# Design review: a three-helix minibinder on the C-terminal helices of a bacterial glycosyltransferase

## The target and its site

The target is a glycosyltransferase 2-like domain-containing protein from Bacteria, a family whose members typically transfer sugars from activated donors.

Target sequence: MRRTSFKVSIVIPNWNGKELLKKNLPQVLAAVGTYEIIVVDDCSDDGSADFLQVYKQIKLIKNTFRCGFAASVNKGVAAASGDIVVLLNTDVVPARDFLTYLLPHFNNEQVFAVGCMDRSHENGQIVLRGRGLGGWQHGFWQHRRGEVDKTDTDWVSGGSGAFRKSIWQKLGGMDEIYNPFYWEDIDLSYRAKKAGYSLVFEPHSIVDHFHQSGGIKTAFKPDYIKKISYRNQILFVWNNLTSWSLSIRHFLYLLYHIFRAILKRDMAFIFGFMAACKLISQVALSRRRNRISDLKSDWEL

The site lies on helices near the target's C-terminal end, between W238 and R291. Much of it is greasy: F251, L254, L255, I258, F259, I262, F273 and I280 offer aliphatic and aromatic surface. Positive charge sits among and around them, at R260, R265, R287 and R291.

The binder is a 74-residue minibinder with three helices. Helix 1 lies along L252, Y256 and F259, helix 2 meets F259 and L263, and the long helix 3 runs from I262 to W244.

Starting binder sequence: DDDDFAYFVSIFLNALASGMSSDEILDELLDYIQDHYGYFDGSSDDEKERVRKLFRKLFNLYLFFFFFFFFFYR

Computed backbone of the complex, before any changes:
């Protein structure tokens, strides 16, 4: 099939990112200002919404209470009229030509998502990121950064990537069980791959990622972040795992990790596990959604 | 570490084969961490009891979710 153009929408989730918006938004608009731009403000209390009101080309959606990252992104995507939705976090500035490299991949109807080269500005250095590798190890899905000179990827970041809206809708979007943050993008990519769709990493599509104030690490204590990360890693397994042998491995290693957490006095893991258990009814709902789409086994991924 | 995991698997498998109660399994695991790590060295009786109660709570949550996962959510 030949497609000469795609309708594109830009979705920018915001929570207490006023200073990042002041710094980065003019450059973002210079790169993508001809497209539909939707900002979802997640009940900020730093003046973000007032700052954004001066930008008439932006559609502002304001949450009346803190809904979390996944919920904010889902609202933005639902409001988007584009065939392709590009997610950009407030600390990301795309190169002017980044869409030139992303969009052609969507001529393949199996492509769900295309990830950008993330030029991460850390301690005065640029570190290249954006390609993810994953695998089942010790009964858990483990993820790490991959080499950026290859195009296969196991997930596409929710902070800098393009997604086919029709497939996003079929998959049910990001699972809001992961609120307030982390694992929702890895989960969506896993579900997409398990449903038989393709993910691509495009190293020529460049974004600059500026680690600055107003991020999760400045808003939350390290122990809370660690707790949420453990909870969501466990929830990811419970939401997605269908292989019998991996399920047995998961539960043996889970019990071992509970034992190790007591031994090492790792309270973040203990509280993360307890918090995952409290969400069992939501796990049941997530699993029902996920099983409708499954075409591949966990081992194929 | 790998030695701890191997022991853990062996005690769990032996418990299943011999019909050990969950409390007996808990006692074996707590004995292991005392014997190999001195975990309770310098601990009060109240502190030891708090750790036992925490481990029992976590183990009961684990068993509850394991049961539901394999019989209701699969």
């Amino acid at each position: 099939m030949r497609r000469t153009s795609f309708k594109v929408s830009i979705v920018i989730p915001n929570w207490n990112g006023k200073e990042l918006l002041k710094k980065n938004l003019p450059q973002v608009l210079a790169a993508v200002g001809t497209y539909e731009i939707i900002v979802v403000d997640d009940c900020s209390d730093d003046g973000s919404a007032d700052f954004l009101q001066v930008y008439k080309q932006i559609k502002l959606i304001k949450n009346t209470f803190r809904c979390g990252f996944a919920a904010s992104v889902n609202k933005g995507v639902a409001a988007a009229s584009g065939d392709i939705v590009v997610l950009l976090n407030t600390d990301v500035v795309p190169a002017r030509d980044f869409l030139t490299y992303l969009l052609p991949h969507f001529n393949n109807e199996q492509v769900f998502a295309v990830g950008c080269m993330d030029r991460s500005h850390e301690n005065g250095q640029i570190v290249l990121r954006g390609r993810g590798l994953g695998g089942w190890q010790h009964g858990f899905w483990q993820h790490r950064r991959g080499e950026v000179d290859k195009t296969d990827t196991d997930w596409v970041s929710g902070g800098s990537g393009a997604f086919r809206k029709s497939i996003w809708q079929k998959l049910g979007g990001m699972d809001e069980i992961y609120n307030p943050f982390y694992w929702e993008d890895i989960d969506l990519s896993y579900r997409a791959k398990k449903a038989g769709y393709s993910l691509v990493f495009e190293p020529h599509s460049i974004v600059d990622h500026f680690h600055q104030s107003g991020g999760i690490k400045t808003a939350f204590k390290p122990d809370y972040i660690k707790k949420i990360s453990y909870r969501n890693q466990i929830l990811f397994v419970w939401n997605n795992l269908t292989s019998w042998s991996l399920s047995i491995r998961h539960f043996l290693y889970l019990l071992y990790h509970i034992f190790r957490a007591i031994l090492k006095r790792d309270m973040a893991f203990i509280f993360g596990f307890m918090a995952a258990c409290k969400l069992i009814s939501q796990v049941a709902l997530s699993r029902r959604r996920n099983r409708i789409s499954d075409l591949k086994s966990d081992w194929e991924l | 570490d790998d030695d701890d995991f191997a022991y853990f698997v062996s005690i769990f498998l032996n418990a299943l084969a011999s019909g050990m109660s969950s409390d007996e399994i808990l006692d074996e695991l707590l004995d292991y961490i005392q014997d190999h790590y001195g975990y309770f060295d310098g601990s009060s009786d109240d502190e030891k009891e708090r750790v036992r109660k925490l481990f029992r709570k976590l183990f009961n949550l684990y068993l509850f979710f394991f049961f539901f996962f394999f019989f209701f959510y699969r």

All structures and outcomes here are computed by a prediction model; no assay has measured any of them. Each round is compared with the parent sequence, meaning the best design so far.

## Helix 3 at position 58

Round 1 makes three changes on binder helix 3: L58W, F66W and F70R. In the parent sequence L58 sits among the target's I258, I262, I270, F273 and M274, F66 lies against F251, and F70 against W244. Together the changes bring a large predicted loss, and the parent sequence stays. The model no longer places the binder reliably, so there are no new contacts to interpret. Extra bulk at 58 and a charge at 70 may both fit poorly, but the round cannot separate them.

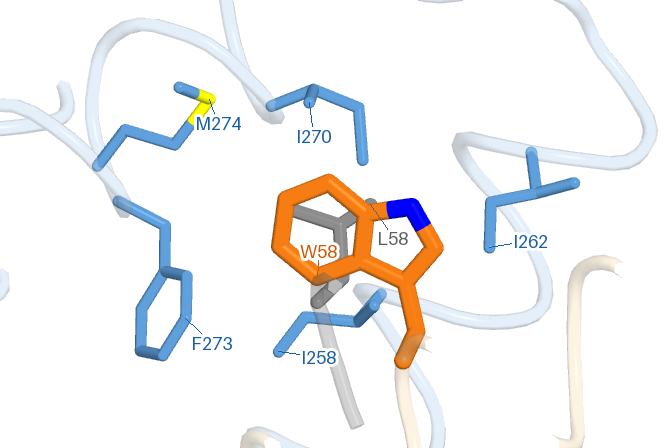
L58W, with the old side chain gray, the new one orange and target residues I258, I262, I270, F273 and M274 blue. Throughout, dashed lines are the polar contacts of just the one model drawn; a bond that most other predictions lack is treated as absent in the text.

Round 2 changes the same leucine alone, L58P. This one comes out ahead in the prediction, and P58 joins the parent sequence. Of L58's old partners P58 keeps only M274, while elsewhere binder F12 reaches F251, L30 reaches F259 and Y37 hydrogen-bonds to R260. The local contacts shrink, so they do not explain the gain; perhaps the smaller side chain lets the rest of the binder settle better.

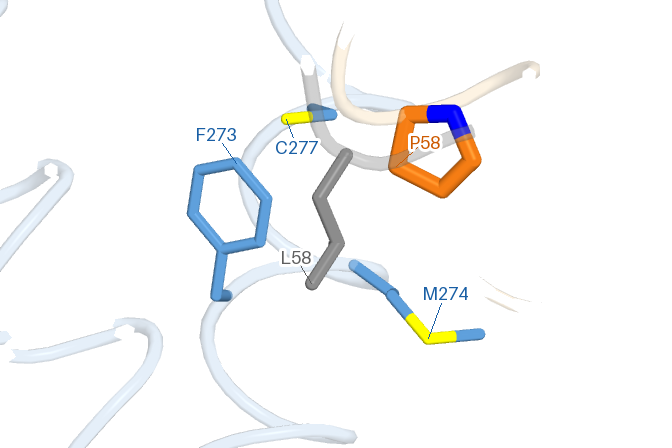
L58P beside target residues F273, M274 and C277, with the old binder laid onto the new pose.

## The 39 loop and the middle of helix 3

Round 3 combines Y39M, E47D and Y62V. Y39 hydrogen-bonds to the backbone of the target's I262 and touches L263 and R265; E47 forms a salt bridge with R265; Y62 sits among W238, F251, L254, L255 and F273 and hydrogen-bonds to the backbone of F251. The trio scores far below the parent sequence and is dropped. M39 and V62 keep some greasy contact but no hydrogen bond, and the shorter D47 only grazes R265. Lost polar contacts are a plausible shared cause.

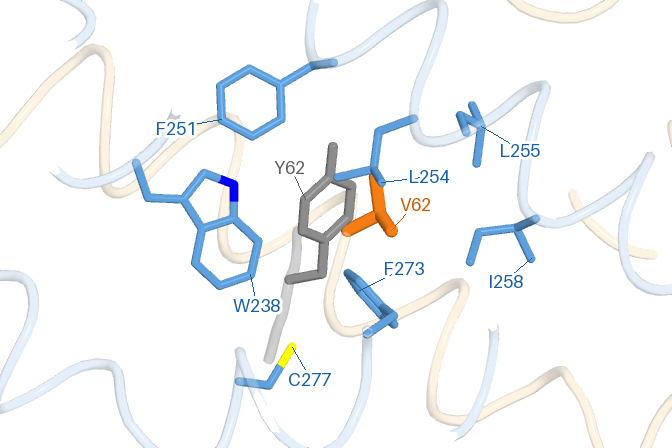
Y62V among target residues W238, F251, L254, L255, I258, F273 and C277.

Round 4 tests V51I, F59Y and L61E. V51 touches the target's I262, F59 lies against L255 and F259, and L61 against C277 and I280. The prediction is again strongly damaging, and nothing is kept. I51 and E61 hardly reach their old partners, and Y59 loses F259. A charge at 61, facing greasy residues, is the likeliest burden, though the round does not isolate it.

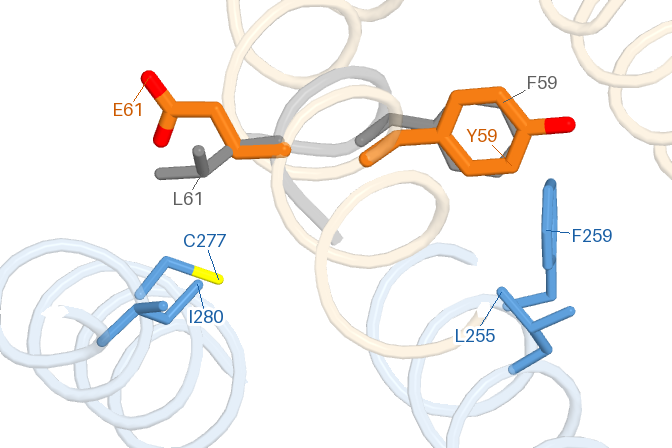
F59Y and L61E near target residues L255, F259, C277 and I280.

Round 5 brings I33V, L54E and Y62F. I33 touches the target's F259 and I262, L54 touches M274, and Y62 has the contacts described in round 3. The combination is predicted to bind more weakly, and the parent sequence stands. The binder shifts on the target: V33 loses I262, E54 moves to I262, and F62 keeps F251, L254 and L255 without the hydrogen bond. Binder R50 also nears R265, where like charges should repel, but no single cause can be assigned.

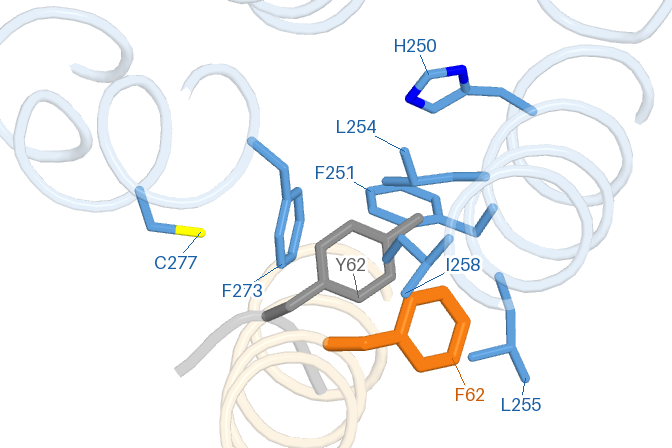
Y62F with target residues H250, F251, L254, L255, I258, F273 and C277.

Round 6 pairs F8M on helix 1 with Y62V and L63T on helix 3. F8 rests on the target's L255, Y256 and F259, and L63 on F251. A large predicted loss follows, so these changes are set aside. M8 keeps all three partners, T63 has no lasting contact, and V62 keeps W238, F251 and F273 but drops both leucines and the hydrogen bond. Smaller or more polar side chains on helix 3 may fill this greasy surface less well.

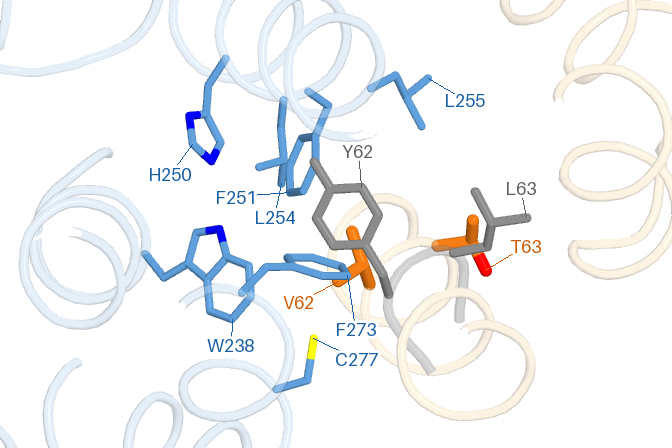
Y62V and L63T near target residues W238, H250, F251, L254, L255, F273 and C277.

Round 7 tries Y62W, F67E and F69W. F67 does not touch the target, while F69 lies against R287. The set is predicted to be tolerated, about level with the parent sequence, and is not carried forward. W62 retains the hydrogen bond to the backbone of F251, and W69 adds W238, F251 and a hydrogen bond to S247. Against that, D4 loses its salt bridge with R260 and Y37 its hydrogen bond to the same arginine, which may offset the additions.

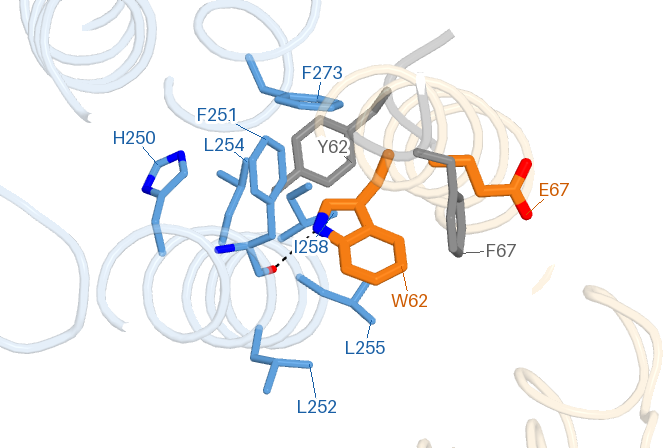
Y62W and F67E with target residues H250, F251, L252, L254, L255, I258 and F273.

Round 8 isolates Y62F. Removing one hydroxyl is predicted to be strongly damaging, and Y62 stays. F62 still touches F251, L254, L255, I258 and F273, but the hydrogen bond to the backbone of F251 is gone, as is Y37's to R260. In this parent sequence, the lost polar contacts probably matter more than the retained greasy ones.

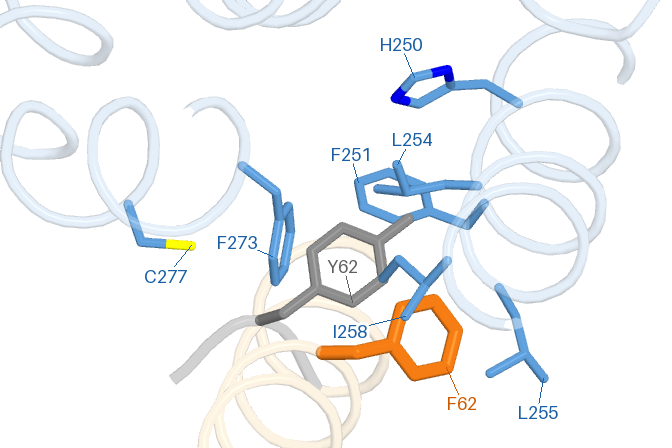
Y62F with target residues H250, F251, L254, L255, I258, F273 and C277.

Round 9 isolates L61A, at the residue that touches the target's C277 and I280. It comes out behind in the prediction, and L61 stays. A61 only brushes I280, and Y37 again loses its hydrogen bond to R260. The simplest reading is that alanine is too short to cover this patch here.

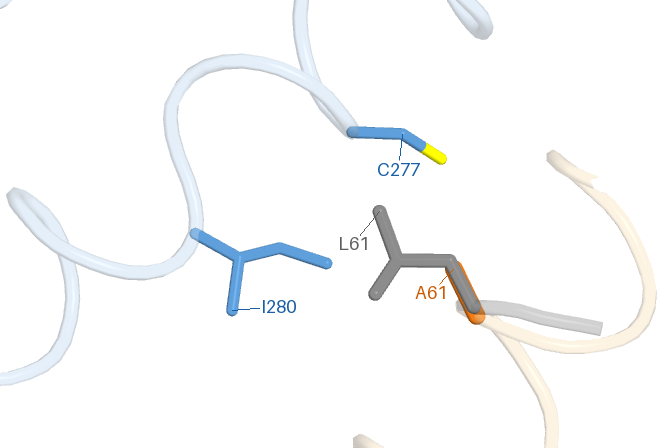
L61A beside target residues C277 and I280.

## Helix 1 against L252, Y253 and Y256

Round 10 changes F5Y, M20A and I33V. F5 lies against the target's L252, Y253 and Y256, M20 touches nothing on the target, and I33 meets F259 and I262. The design scores below the parent sequence and is not kept. Y5 holds all its old partners, but V33 loses I262, and D4 and Y37 lose their polar contacts with R260. Those losses may weigh more than the added hydroxyl at 5.

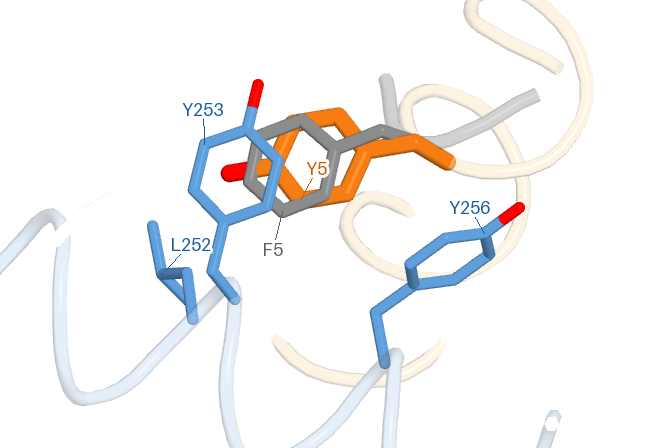
F5Y against target residues L252, Y253 and Y256.

Round 11 joins F5L to L61Y. The pair is predicted to bind much more weakly, so the parent sequence is unchanged. L5 keeps only Y253, whereas Y61 reaches F273, M274 and C277. The binder also shifts, bringing R50 near R265 and costing D4 its salt bridge with R260. Leucine's lack of an aromatic face may hurt at 5, but the effect of Y61 remains mixed in.

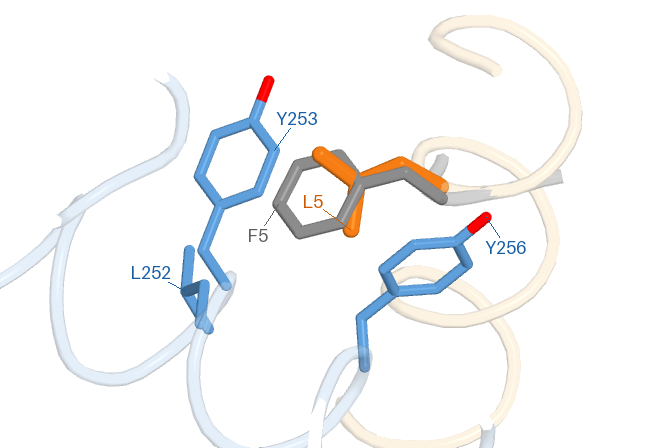
F5L against target residues L252, Y253 and Y256.

Round 12 sets F8S beside L61F and F66H. Here F8 covers the target's L255, Y256 and F259, and F66 touches H250 and F251. The predicted loss is large, and all three changes are dropped. The model finds no dependable placement, so contacts cannot be compared. Serine is small and polar where phenylalanine covered a greasy patch, a likely but unproven contributor.

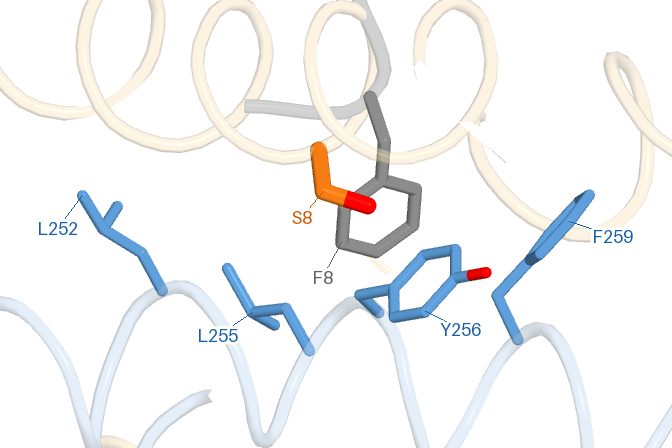
F8S near target residues L252, L255, Y256 and F259.

## The charged rim at R260 and R265

Round 13 replaces three residues with isoleucine: Y37I, Y39I and L54I. Y37 hydrogen-bonds to the target's R260 and touches L263; Y39 hydrogen-bonds to the backbone of I262; L54 touches M274. The set is predicted to be highly damaging and goes no further. I37 and I39 keep L263 but neither hydrogen bond, and I54 merely grazes M267. Isoleucine cannot replace the tyrosines' side-chain polar contacts, which may explain part of the loss.

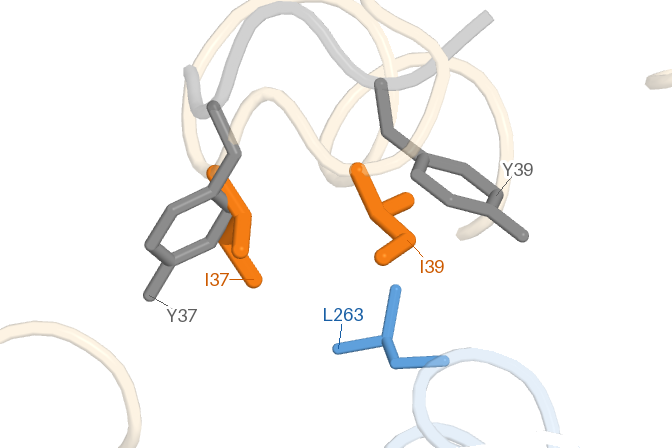
Y39I and Y37I near target residue L263, with the old binder laid onto the new pose.

Round 14 makes V51E and R56K. V51 touches the target's I262, and R56 touches nothing there. The pair is predicted to be advantageous, and both changes enter the parent sequence. E51 forms a salt bridge with R265, K56 still makes no contact, and the binder shifts so that F55 meets F259 and K57 meets M274. Opposite charge at 51 is a sensible reason, although R56K came with it.

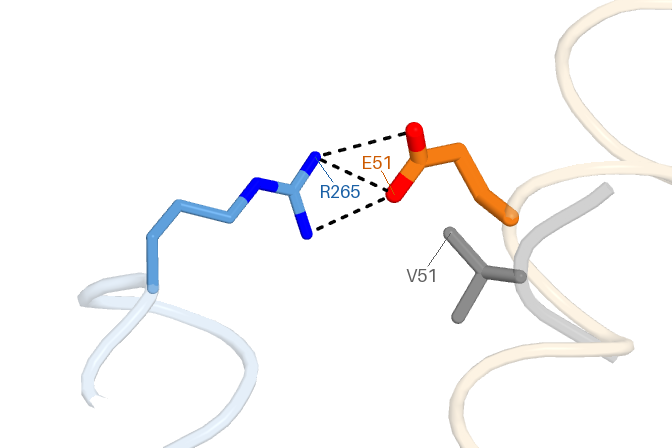
V51E beside target residue R265, with the old binder laid onto the new pose.

## Helix 3 from position 61 to the C-terminus

Round 15 revisits two positions with L61A and Y62F, and adds F65V. In the shifted parent sequence L61 touches the target's F273 and M274, Y62 still hydrogen-bonds to the backbone of F251, and F65 meets C277 and I280. This time the prediction favors the new design, and all three changes are carried forward. A61 keeps its partners, F62 gains F273 while losing the hydrogen bond, and V65 reaches W238 and F251. Y73 and R74 gain hydrogen bonds to the backbones of I280 and T242, which may compensate; which change helps is unresolved.

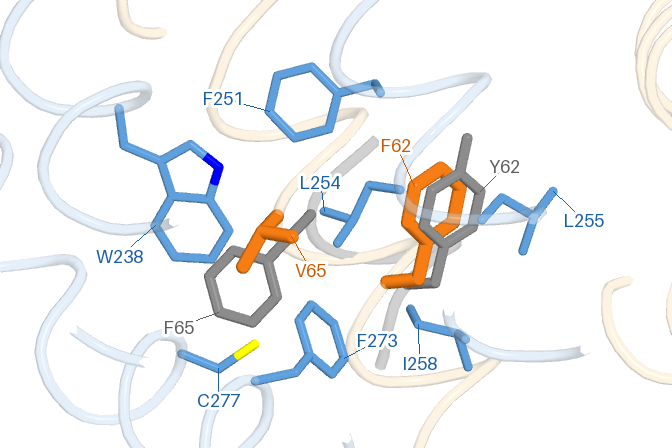
Y62F and F65V with target residues W238, F251, L254, L255, I258, F273 and C277.

Round 16 applies S43M, L54I and F68L. S43 makes no target contact, L54 only skims I262 and R265, and F68 lies against I280. Another predicted gain results, and the three changes join the parent sequence. I54 now rests firmly on I262, L68 keeps I280, M43 remains free of the target, and P58 gains I258 and F273. Better greasy contact around 54 and 58 may contribute, but the changes are not separated.

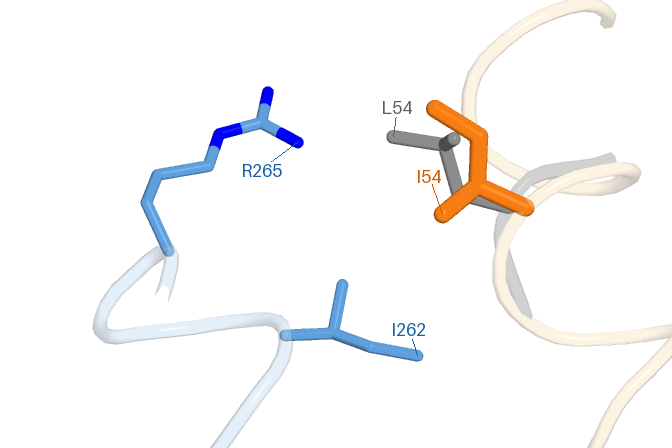
L54I near target residues I262 and R265.

Round 17 combines F8M, E51L and F62W. F8 covers L255, Y256 and F259 on the target, E51 holds its salt bridge with R265, and F62 sits among F251, L254, L255, I258 and F273. The result falls far behind the parent sequence, which is retained. W62 keeps its partners and adds a hydrogen bond to the backbone of F251, but M8 loses F259 and L51 loses the salt bridge. Losing the charge pairing at 51 is one likely cost.

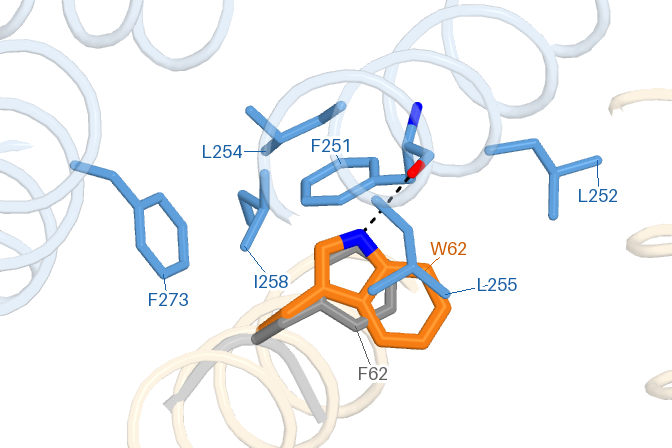
F62W with target residues F251, L252, L254, L255, I258 and F273.

## The best design and what this target wants

The best design is the parent sequence left standing after round 17. It carries S43M, V51E, L54I, R56K, L58P, L61A, Y62F, F65V and F68L, and is predicted to bind much more tightly than the starting design.

Best binder sequence: DDDDFAYFVSIFLNALASGMSSDEILDELLDYIQDHYGYFDGMSDDEKERERKIFKKPFNAFLFVFFLFFFFYR

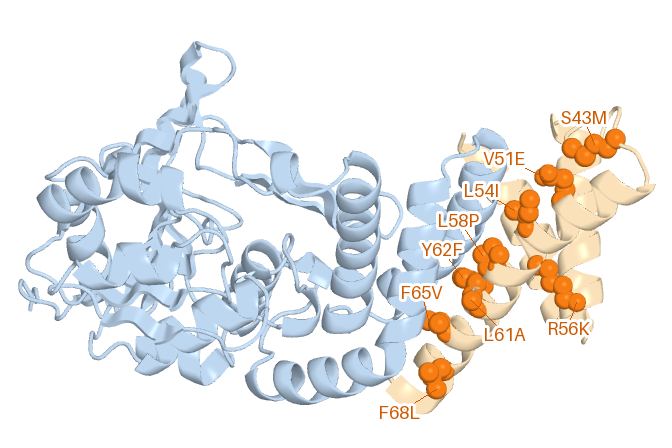
The whole complex, with the target pale blue, the binder pale orange and the side chains that differ from the start as orange spheres.

The predictions favor a broad greasy interface with a few well-placed polar contacts at its rim. On helix 1, F5 and F8 cover L252, Y253, L255, Y256 and F259; every substitution tried at either position came in a losing set, so keeping phenylalanine is the cautious choice. On helix 2, I33 faces F259 and L263, and valine there appeared only in losing sets.

Helix 3 carries much of the interface. Position 58 favors proline over leucine, the clearest single-change gain. Positions 61 and 62 depend on their surroundings: alanine and phenylalanine lose when tried alone, yet both belong to a later winning set. Small or greasy side chains suit that later setting, while glutamate at 61 came only with a large loss. Isoleucine at 54 likewise appears in both losing and winning sets, so it should be judged with its neighbors.

At the rim, a negative charge at 51 suits R265, and tyrosines at 37 and 39 offer polar contacts near R260 and R265. The predictions advise against giving these up for purely greasy side chains, and against bringing binder R50 close to R265. Where changes arrived together, these remain leads to test singly.